# Designing a nanobody against a DUF3572 family protein

Our target was a DUF3572 family protein from Sphingorhabdus lutea.

Target sequence: MTPDLIALQALAWIMSDTPRAERFLAMTGHSADSLRSAIADPSNLAAVINFLENYEPDLIACAEHMGINPMDLVSARHILDGSKNEEGYIC

Starting nanobody, numbered sequentially along the chain: QVQLQESGGGLVQAGGSLRLSCAASGSISNILSMDWDRQAPGKQRELVATILFLGSTLYADSVKGRFTISRDNAKNTVYLQMNSLKPEDTAVYYCNALKRLGPGDYEDYWGQGTQVTVSS

Computed backbone of the complex, before any changes:
Amino acid sequence: MTPDLIALQALAWIMSDTPRAERFLAMTGHSADSLRSAIADPSNLAAVINFLENYEPDLIACAEHMGINPMDLVSARHILDGSKNEEGYIC
Amino acid sequence: QVQLQESGGGLVQAGGSLRLSCAASGSISNILSMDWDRQAPGKQRELVATILFLGSTLYADSVKGRFTISRDNAKNTVYLQMNSLKPEDTAVYYCNALKRLGPGDYEDYWGQGTQVTVSS
């Protein structure tokens, strides 16, 4: 599964629970309207995963829902940020 | 390569209801979202509602609680149920599909629009 698809599935999971969706929108500064226009932007997709990384229980629950490892979410975020591991380590 | 056909618009009195339909055909694989947008004369097009590929929905604050977006996957059709209509809902309503062509490669497809007119 490609990084952008991983992030899009994570967003759908975030939005399926109203309190979680509200925290996400508050943290990212998105309105519901602006989020729709942003889903095709790698940096906004990276912010979806970054939201999960800030609260480990959500990261784990999202990964379980998707049938992937939590580390697959973290790796997808790095790719979407355009970041590379400068020191060569992988979390 | 995605064709969208809207229907269901018309004239309705305030407080009434309409149901819009958007039938998708053509190369409809990998559609990430289907939206209803609207544009009133002299105004910018605005998002009304979207349904994401896994079923999650988003609504503009101005329509939340009054409008419902839904999808029938067997018919490749998305609906907008509009209840408690107000004169400010008067606009051309457009269906949109966002298709993923590949990693980082997305394209919007638009229907021709359907007029909704709400009289006071």

Every structure and binding outcome here is a computed prediction, and none comes from an experiment.

## The CDR3 loop

We began with Glu107→Tyr in the binder's CDR3, where the glutamate had no lasting contact with the target. With this swap, the binder appeared in the model to bind less tightly. The mutant could not be placed reliably, and the contacts didn't tell us why.

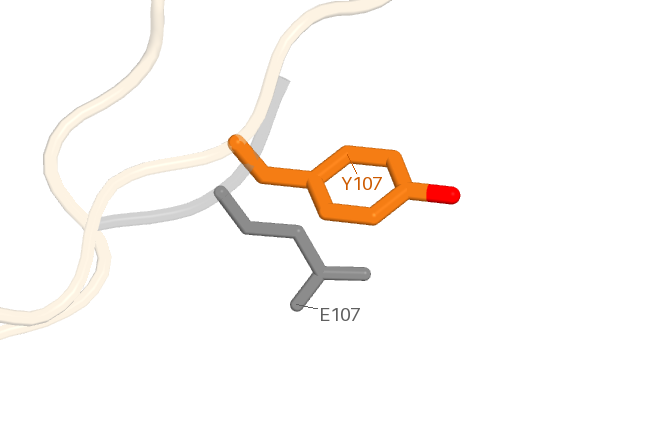
Glu107→Tyr, with the old side chain gray and the new one orange; target residues, blue in these close-ups, are too distant to appear. Dashes in these pictures mark polar contacts in a single prediction; the text goes by what most predictions agree on, which may be fewer bonds.

Next came Arg100→Glu. This arginine formed a salt bridge with the target's Asp4, hydrogen-bonded to Thr2 and lay against Leu5. The swap presumably made the binder inferior to the baseline, our best design so far. Its position became uncertain, perhaps because glutamate would repel the aspartate that arginine had attracted.

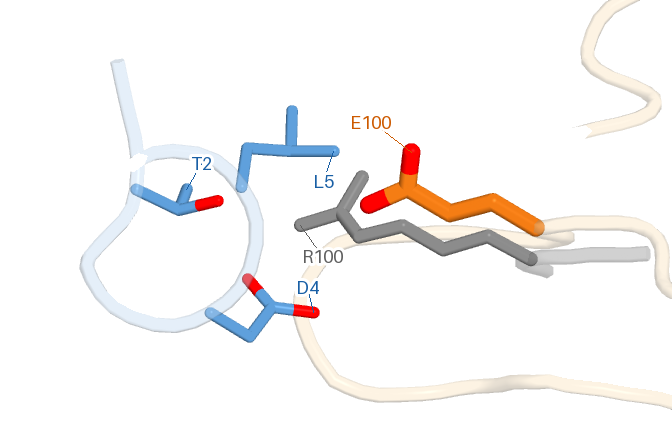
Arg100→Glu, overlaid on the earlier pose, with target Thr2, Asp4 and Leu5.

## CDR1, CDR2 and the flank of CDR3

In CDR1 we tried Leu32→Ile, replacing a leucine that rested on the target's Leu8. The predicted interaction gained strength, and this mutant became the baseline. Isoleucine only brushed the target's Leu8 and Ile39, while the binder's Ser56 picked up contact with Ala12. The different branching may have let the loops settle better.

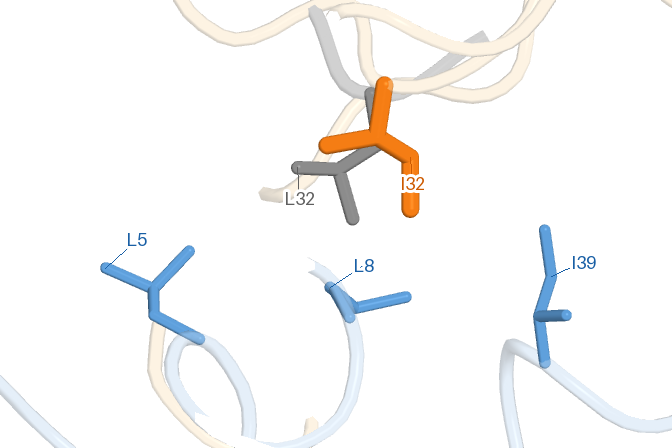
Leu32→Ile with target Leu5, Leu8 and Ile39.

Over in CDR2, Leu52→Ala shortened a side chain that met the target's Leu11. With alanine, the binder was predicted to bind far less tightly, and it had no dependable placement. Removing that much hydrophobic bulk probably left a gap.

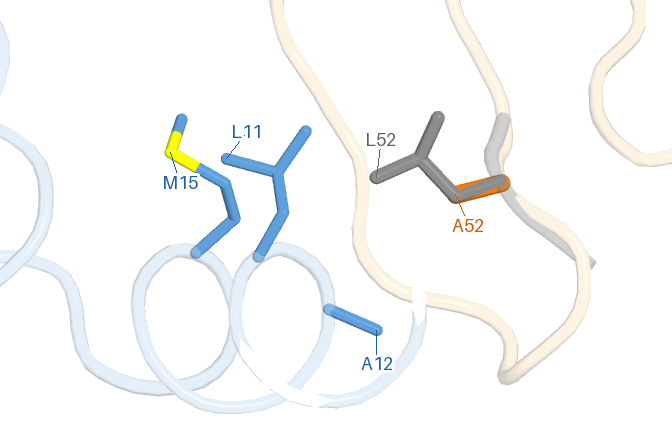
Leu52→Ala, overlaid on the earlier pose, with target Leu11, Ala12 and Met15.

Then we revisited Glu107→Tyr, now alongside Ile32, with the glutamate still making no persistent target contact. This time the predictions put the mutant on par with the baseline. Tyrosine found no regular partner either, and the binder's Ser56 lost its packing against Ala12. We kept glutamate, noting that one swap could fare differently in two backgrounds.

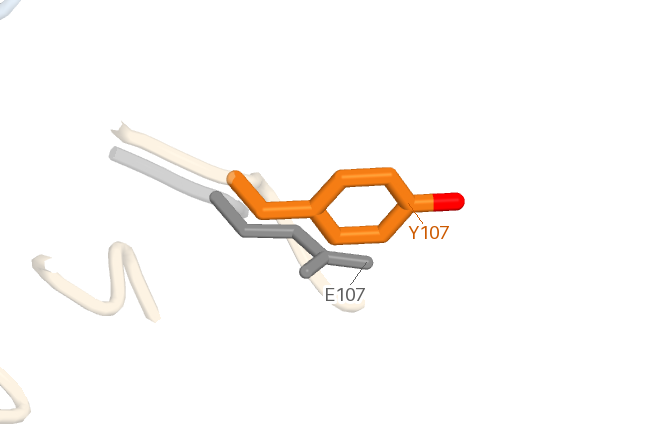
Glu107→Tyr, with no target residue near enough to show.

Back in CDR1, Ile32→Phe replaced the isoleucine that grazed the target's Leu8 and Ile39. The modelled interaction lost a great deal of strength, and the binding arrangement became unclear. Since leucine and isoleucine had both fitted, the aromatic ring was probably too bulky.

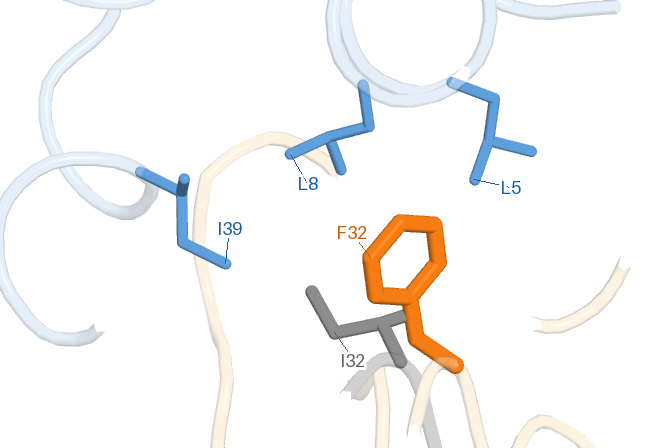
Ile32→Phe with target Leu5, Leu8 and Ile39.

## Around the target's Arg36

The binder's Asn96, in CDR3, hydrogen-bonded to the target's Arg36. With Asn96→Asp, the binder appeared in the model to bind about as tightly, so asparagine stayed. The aspartate did form a salt bridge with Arg36. But the binder's Asp35 and Asp108 already paired with that arginine, and another negative charge may have had little to add.

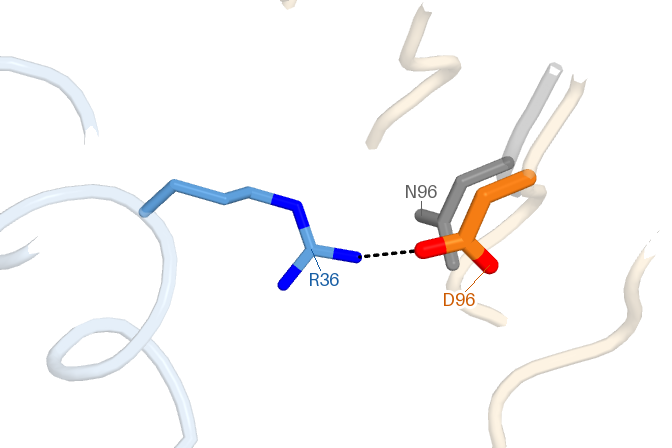
Asn96→Asp with target Arg36.

Nearby, Leu98→Gln changed a leucine nestled against the target's Arg36 and Ile39. This presumably made the binder far inferior to the baseline. The model gave no trustworthy placement, which suggested that a polar amide was a poor partner for Ile39 and the hydrocarbon stem of Arg36.

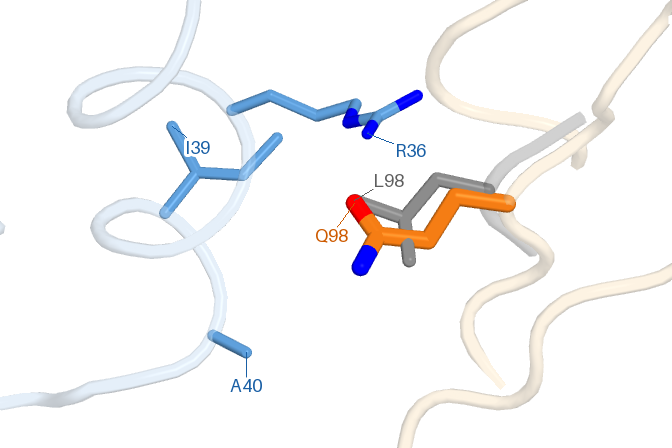
Leu98→Gln with target Arg36, Ile39 and Ala40.

In CDR2, Thr50→Gln lengthened a residue that only skimmed the target's Arg36. The predicted interaction weakened sharply, leaving the binder's position in doubt. So light a contact hardly explained the loss, although glutamine may have crowded the arginine and its partners.

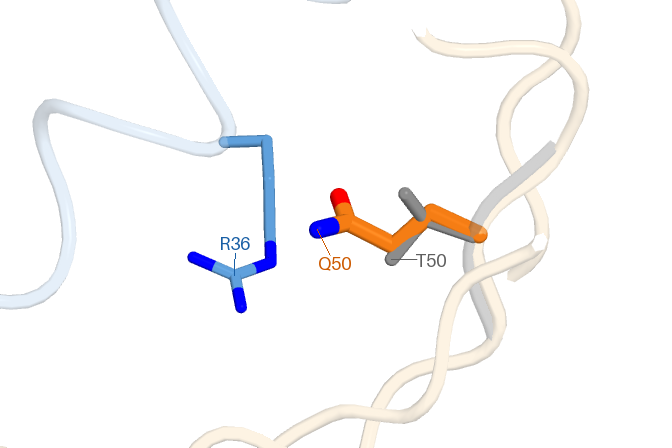
Thr50→Gln, overlaid on the earlier pose, with target Arg36.

## The target's N-terminus and hydrophobic face

We returned to the binder's Arg100, with its contacts to the target's Thr2, Asp4 and Leu5. With Arg100→Tyr, the binder was predicted to bind much less tightly, and no clear arrangement emerged. Tyrosine can pack and hydrogen-bond, but it presumably could not stand in for arginine's charged tip beside Asp4.

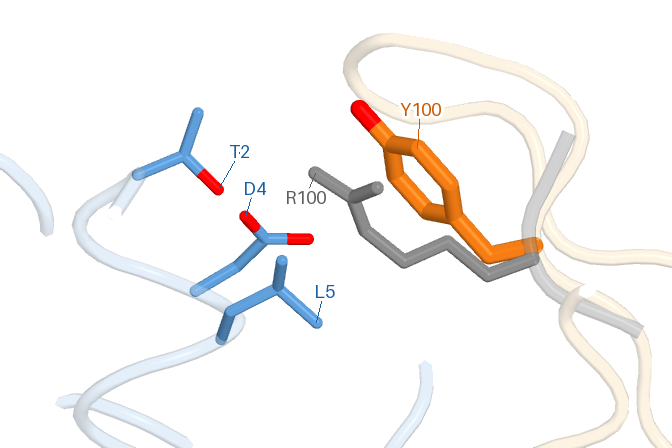
Arg100→Tyr, overlaid on the earlier pose, with target Thr2, Asp4 and Leu5.

Leu52→Met took us back to the CDR2 leucine against the target's Leu11. The model rated this mutant on par with the baseline, and we kept leucine. Methionine preserved the Leu11 contact, though the binder's Phe53 lost touch with Leu8. Taken with the alanine result, this suggested that hydrophobic bulk mattered more here than exact shape.

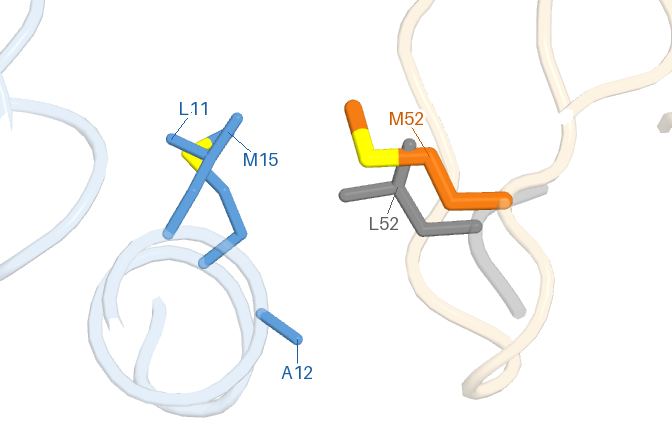
Leu52→Met with target Leu11, Ala12 and Met15.

What about Arg100→Lys, another positive charge at the position facing the target's Thr2, Asp4 and Leu5? The computed interaction lost much of its strength, and the mutant could not be positioned with any certainty. So charge alone seemed insufficient. Arginine's reach and its flat guanidinium group probably let it engage Thr2 and Asp4 together.

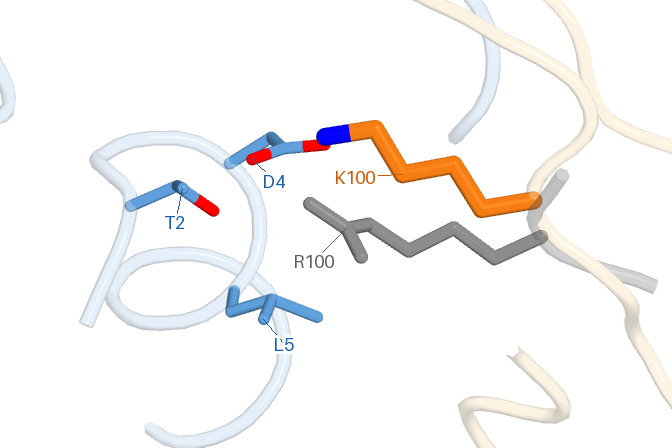
Arg100→Lys with target Thr2, Asp4 and Leu5.

Then came Leu98→Lys, again at the leucine lying against the target's Arg36 and Ile39. With lysine, the binder was expected to bind far less tightly, and its placement was unreliable. Like glutamine, lysine presumably brought a polar group into a hydrophobic contact, and its charge may also have repelled Arg36.

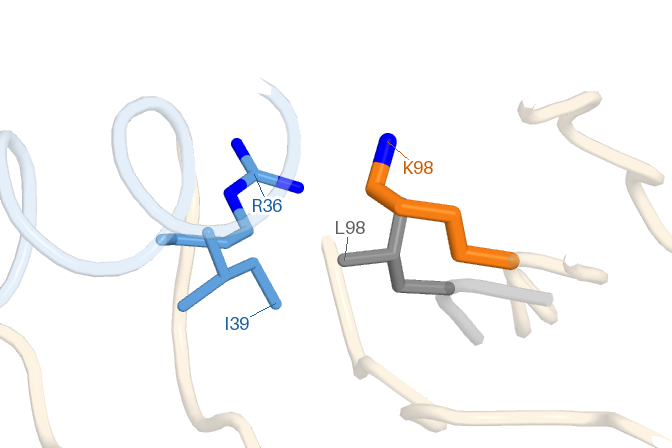
Leu98→Lys with target Arg36 and Ile39.

## The tip and return strand of CDR3

At the loop's tip, Gly104→Arg added a long side chain where glycine had just brushed the target's Asp4. This presumably made the binder superior to the baseline, so we carried it forward. Yet the arginine merely grazed Pro42 and formed no salt bridge. It may have stiffened the loop or complemented the target's net negative charge, but the contacts didn't settle that.

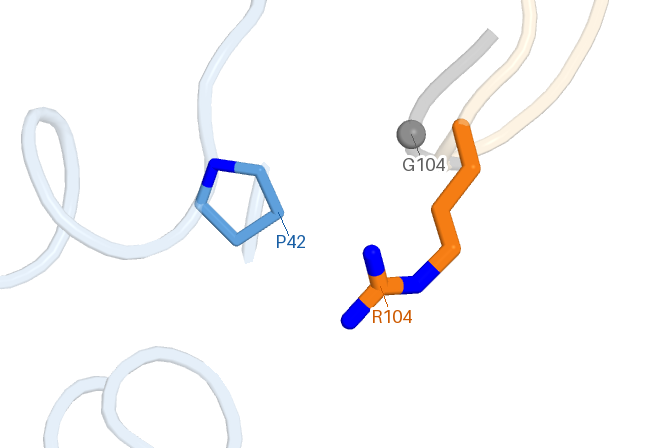
Gly104→Arg with target Pro42.

Two residues along, Tyr106→Leu replaced a tyrosine that hydrogen-bonded to the target's Asp4 and leaned on Leu8 and Ala40. The predicted interaction lost strength steeply, with no convincing placement. Leucine lacks both the hydroxyl and the broad ring, and we couldn't say which mattered more.

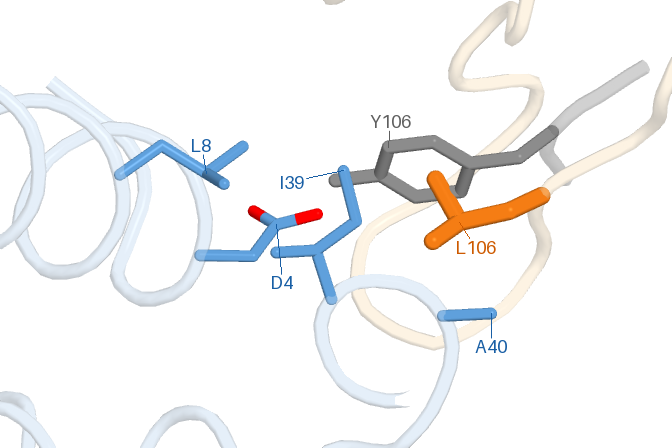
Tyr106→Leu with target Asp4, Leu8, Ile39 and Ala40.

Arg104→Met then exchanged the arginine that lightly touched the target's Pro42. With methionine, the binder appeared in the model to bind just as tightly, and arginine stayed. Methionine made a backbone hydrogen bond with the target's Asp4 and contacted Asp4, Ala40, Asp41, Pro42, Leu45 and Leu80. Meanwhile, the binder's Ile32 let go of Leu8, and its Leu52 of Leu11. Those gains and losses may have cancelled, and positive charge seemed dispensable here.

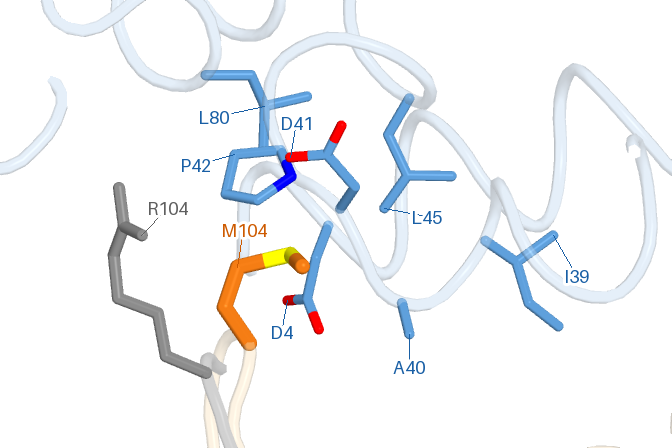
Arg104→Met with target Asp4, Ile39, Ala40, Asp41, Pro42, Leu45 and Leu80.

Further along CDR3, Asp108→Thr changed a residue that formed a salt bridge with the target's Arg36. The predictions made this mutant far inferior to the baseline and left its position unresolved. Neutral threonine could not supply the ion pair, which was probably the cause.

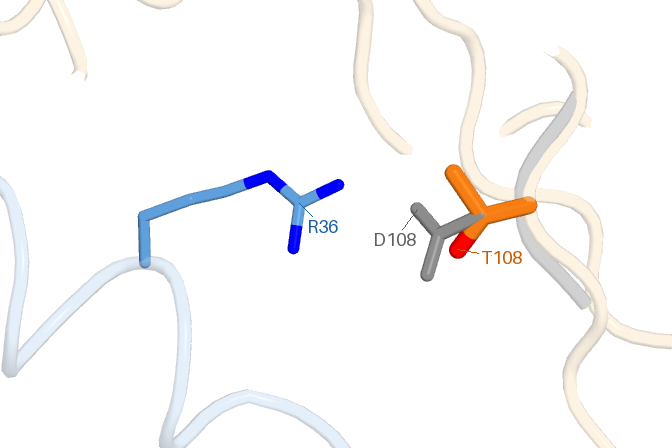
Asp108→Thr, overlaid on the earlier pose, with target Arg36.

## The edges of CDR2 and CDR3

In CDR2, Thr57→Ile replaced a threonine in glancing contact with the target's Met15. The predicted interaction gained a great deal of strength, and this became the baseline. Isoleucine itself made no sustained target contact. Elsewhere, the binder's Pro103 came to rest on the target's Thr2, its Leu52 left Leu11, and its Ser56 lost both packing and a backbone hydrogen bond with Ala12. The binder may have reseated itself, but these contacts didn't account for so large a gain.

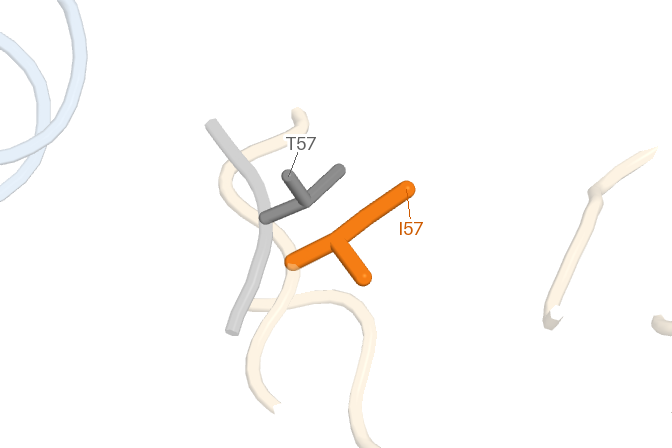
Thr57→Ile, with no target residue close enough to draw.

In CDR3, Gly102→Lys altered a glycine that just reached the target's Asp4. With lysine, the binder was predicted to bind less tightly. The new side chain found no lasting partner, and the binder's Tyr106 lost contact with Leu8. The loop may have needed glycine's flexibility at this spot.

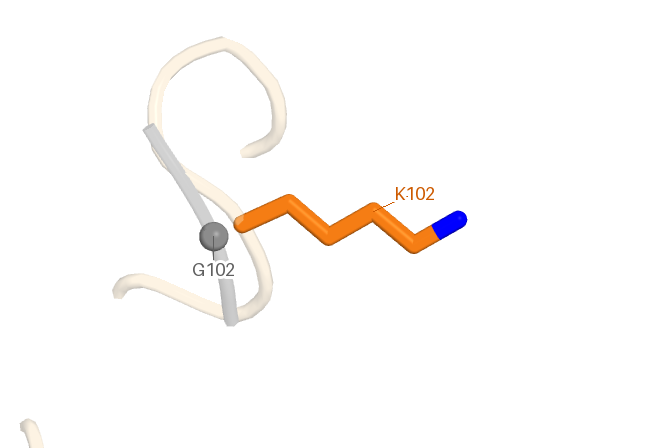
Gly102→Lys, with no target residue within range.

## What this target wants from a binder

The best design overall carried Leu32→Ile, Thr57→Ile and Gly104→Arg. It was predicted to bind far more tightly than the starting nanobody, and its interface was modelled with confidence.

Final sequence: QVQLQESGGGLVQAGGSLRLSCAASGSISNIISMDWDRQAPGKQRELVATILFLGSILYADSVKGRFTISRDNAKNTVYLQMNSLKPEDTAVYYCNALKRLGPRDYEDYWGQGTQVTVSS

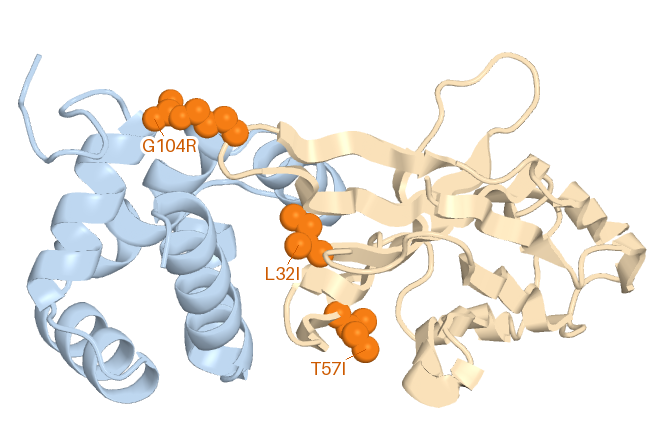
The final complex, with the target pale blue, the binder pale orange and the changed side chains as orange spheres.

So what did the predictions favor? At the center, they favored a binder that surrounded the target's Arg36, with salt bridges from Asp35 and Asp108, hydrogen bonds from Ser33 and Asn96, and hydrophobic cover from Leu47, Leu52 and Leu98. Aspartate also served at position 96, and methionine at 52. At the target's N-terminus, they favored the binder's Arg100 and Tyr106, both engaging Asp4. The binder's Phe53, Leu54 and Leu58, never varied, covered the helical surface that includes the target's Leu8, Ala12, Met15 and Leu35.

The predictions went against removing the charge at binder position 108, polar side chains at 98, and leucine at 106. They also disfavored shrinking residue 52, enlarging 32, 50 or 102, and every tested replacement for Arg100, even lysine. The improvements came at the margins, from isoleucine at 32 and 57 and a long side chain at 104, while the central contacts stayed in place.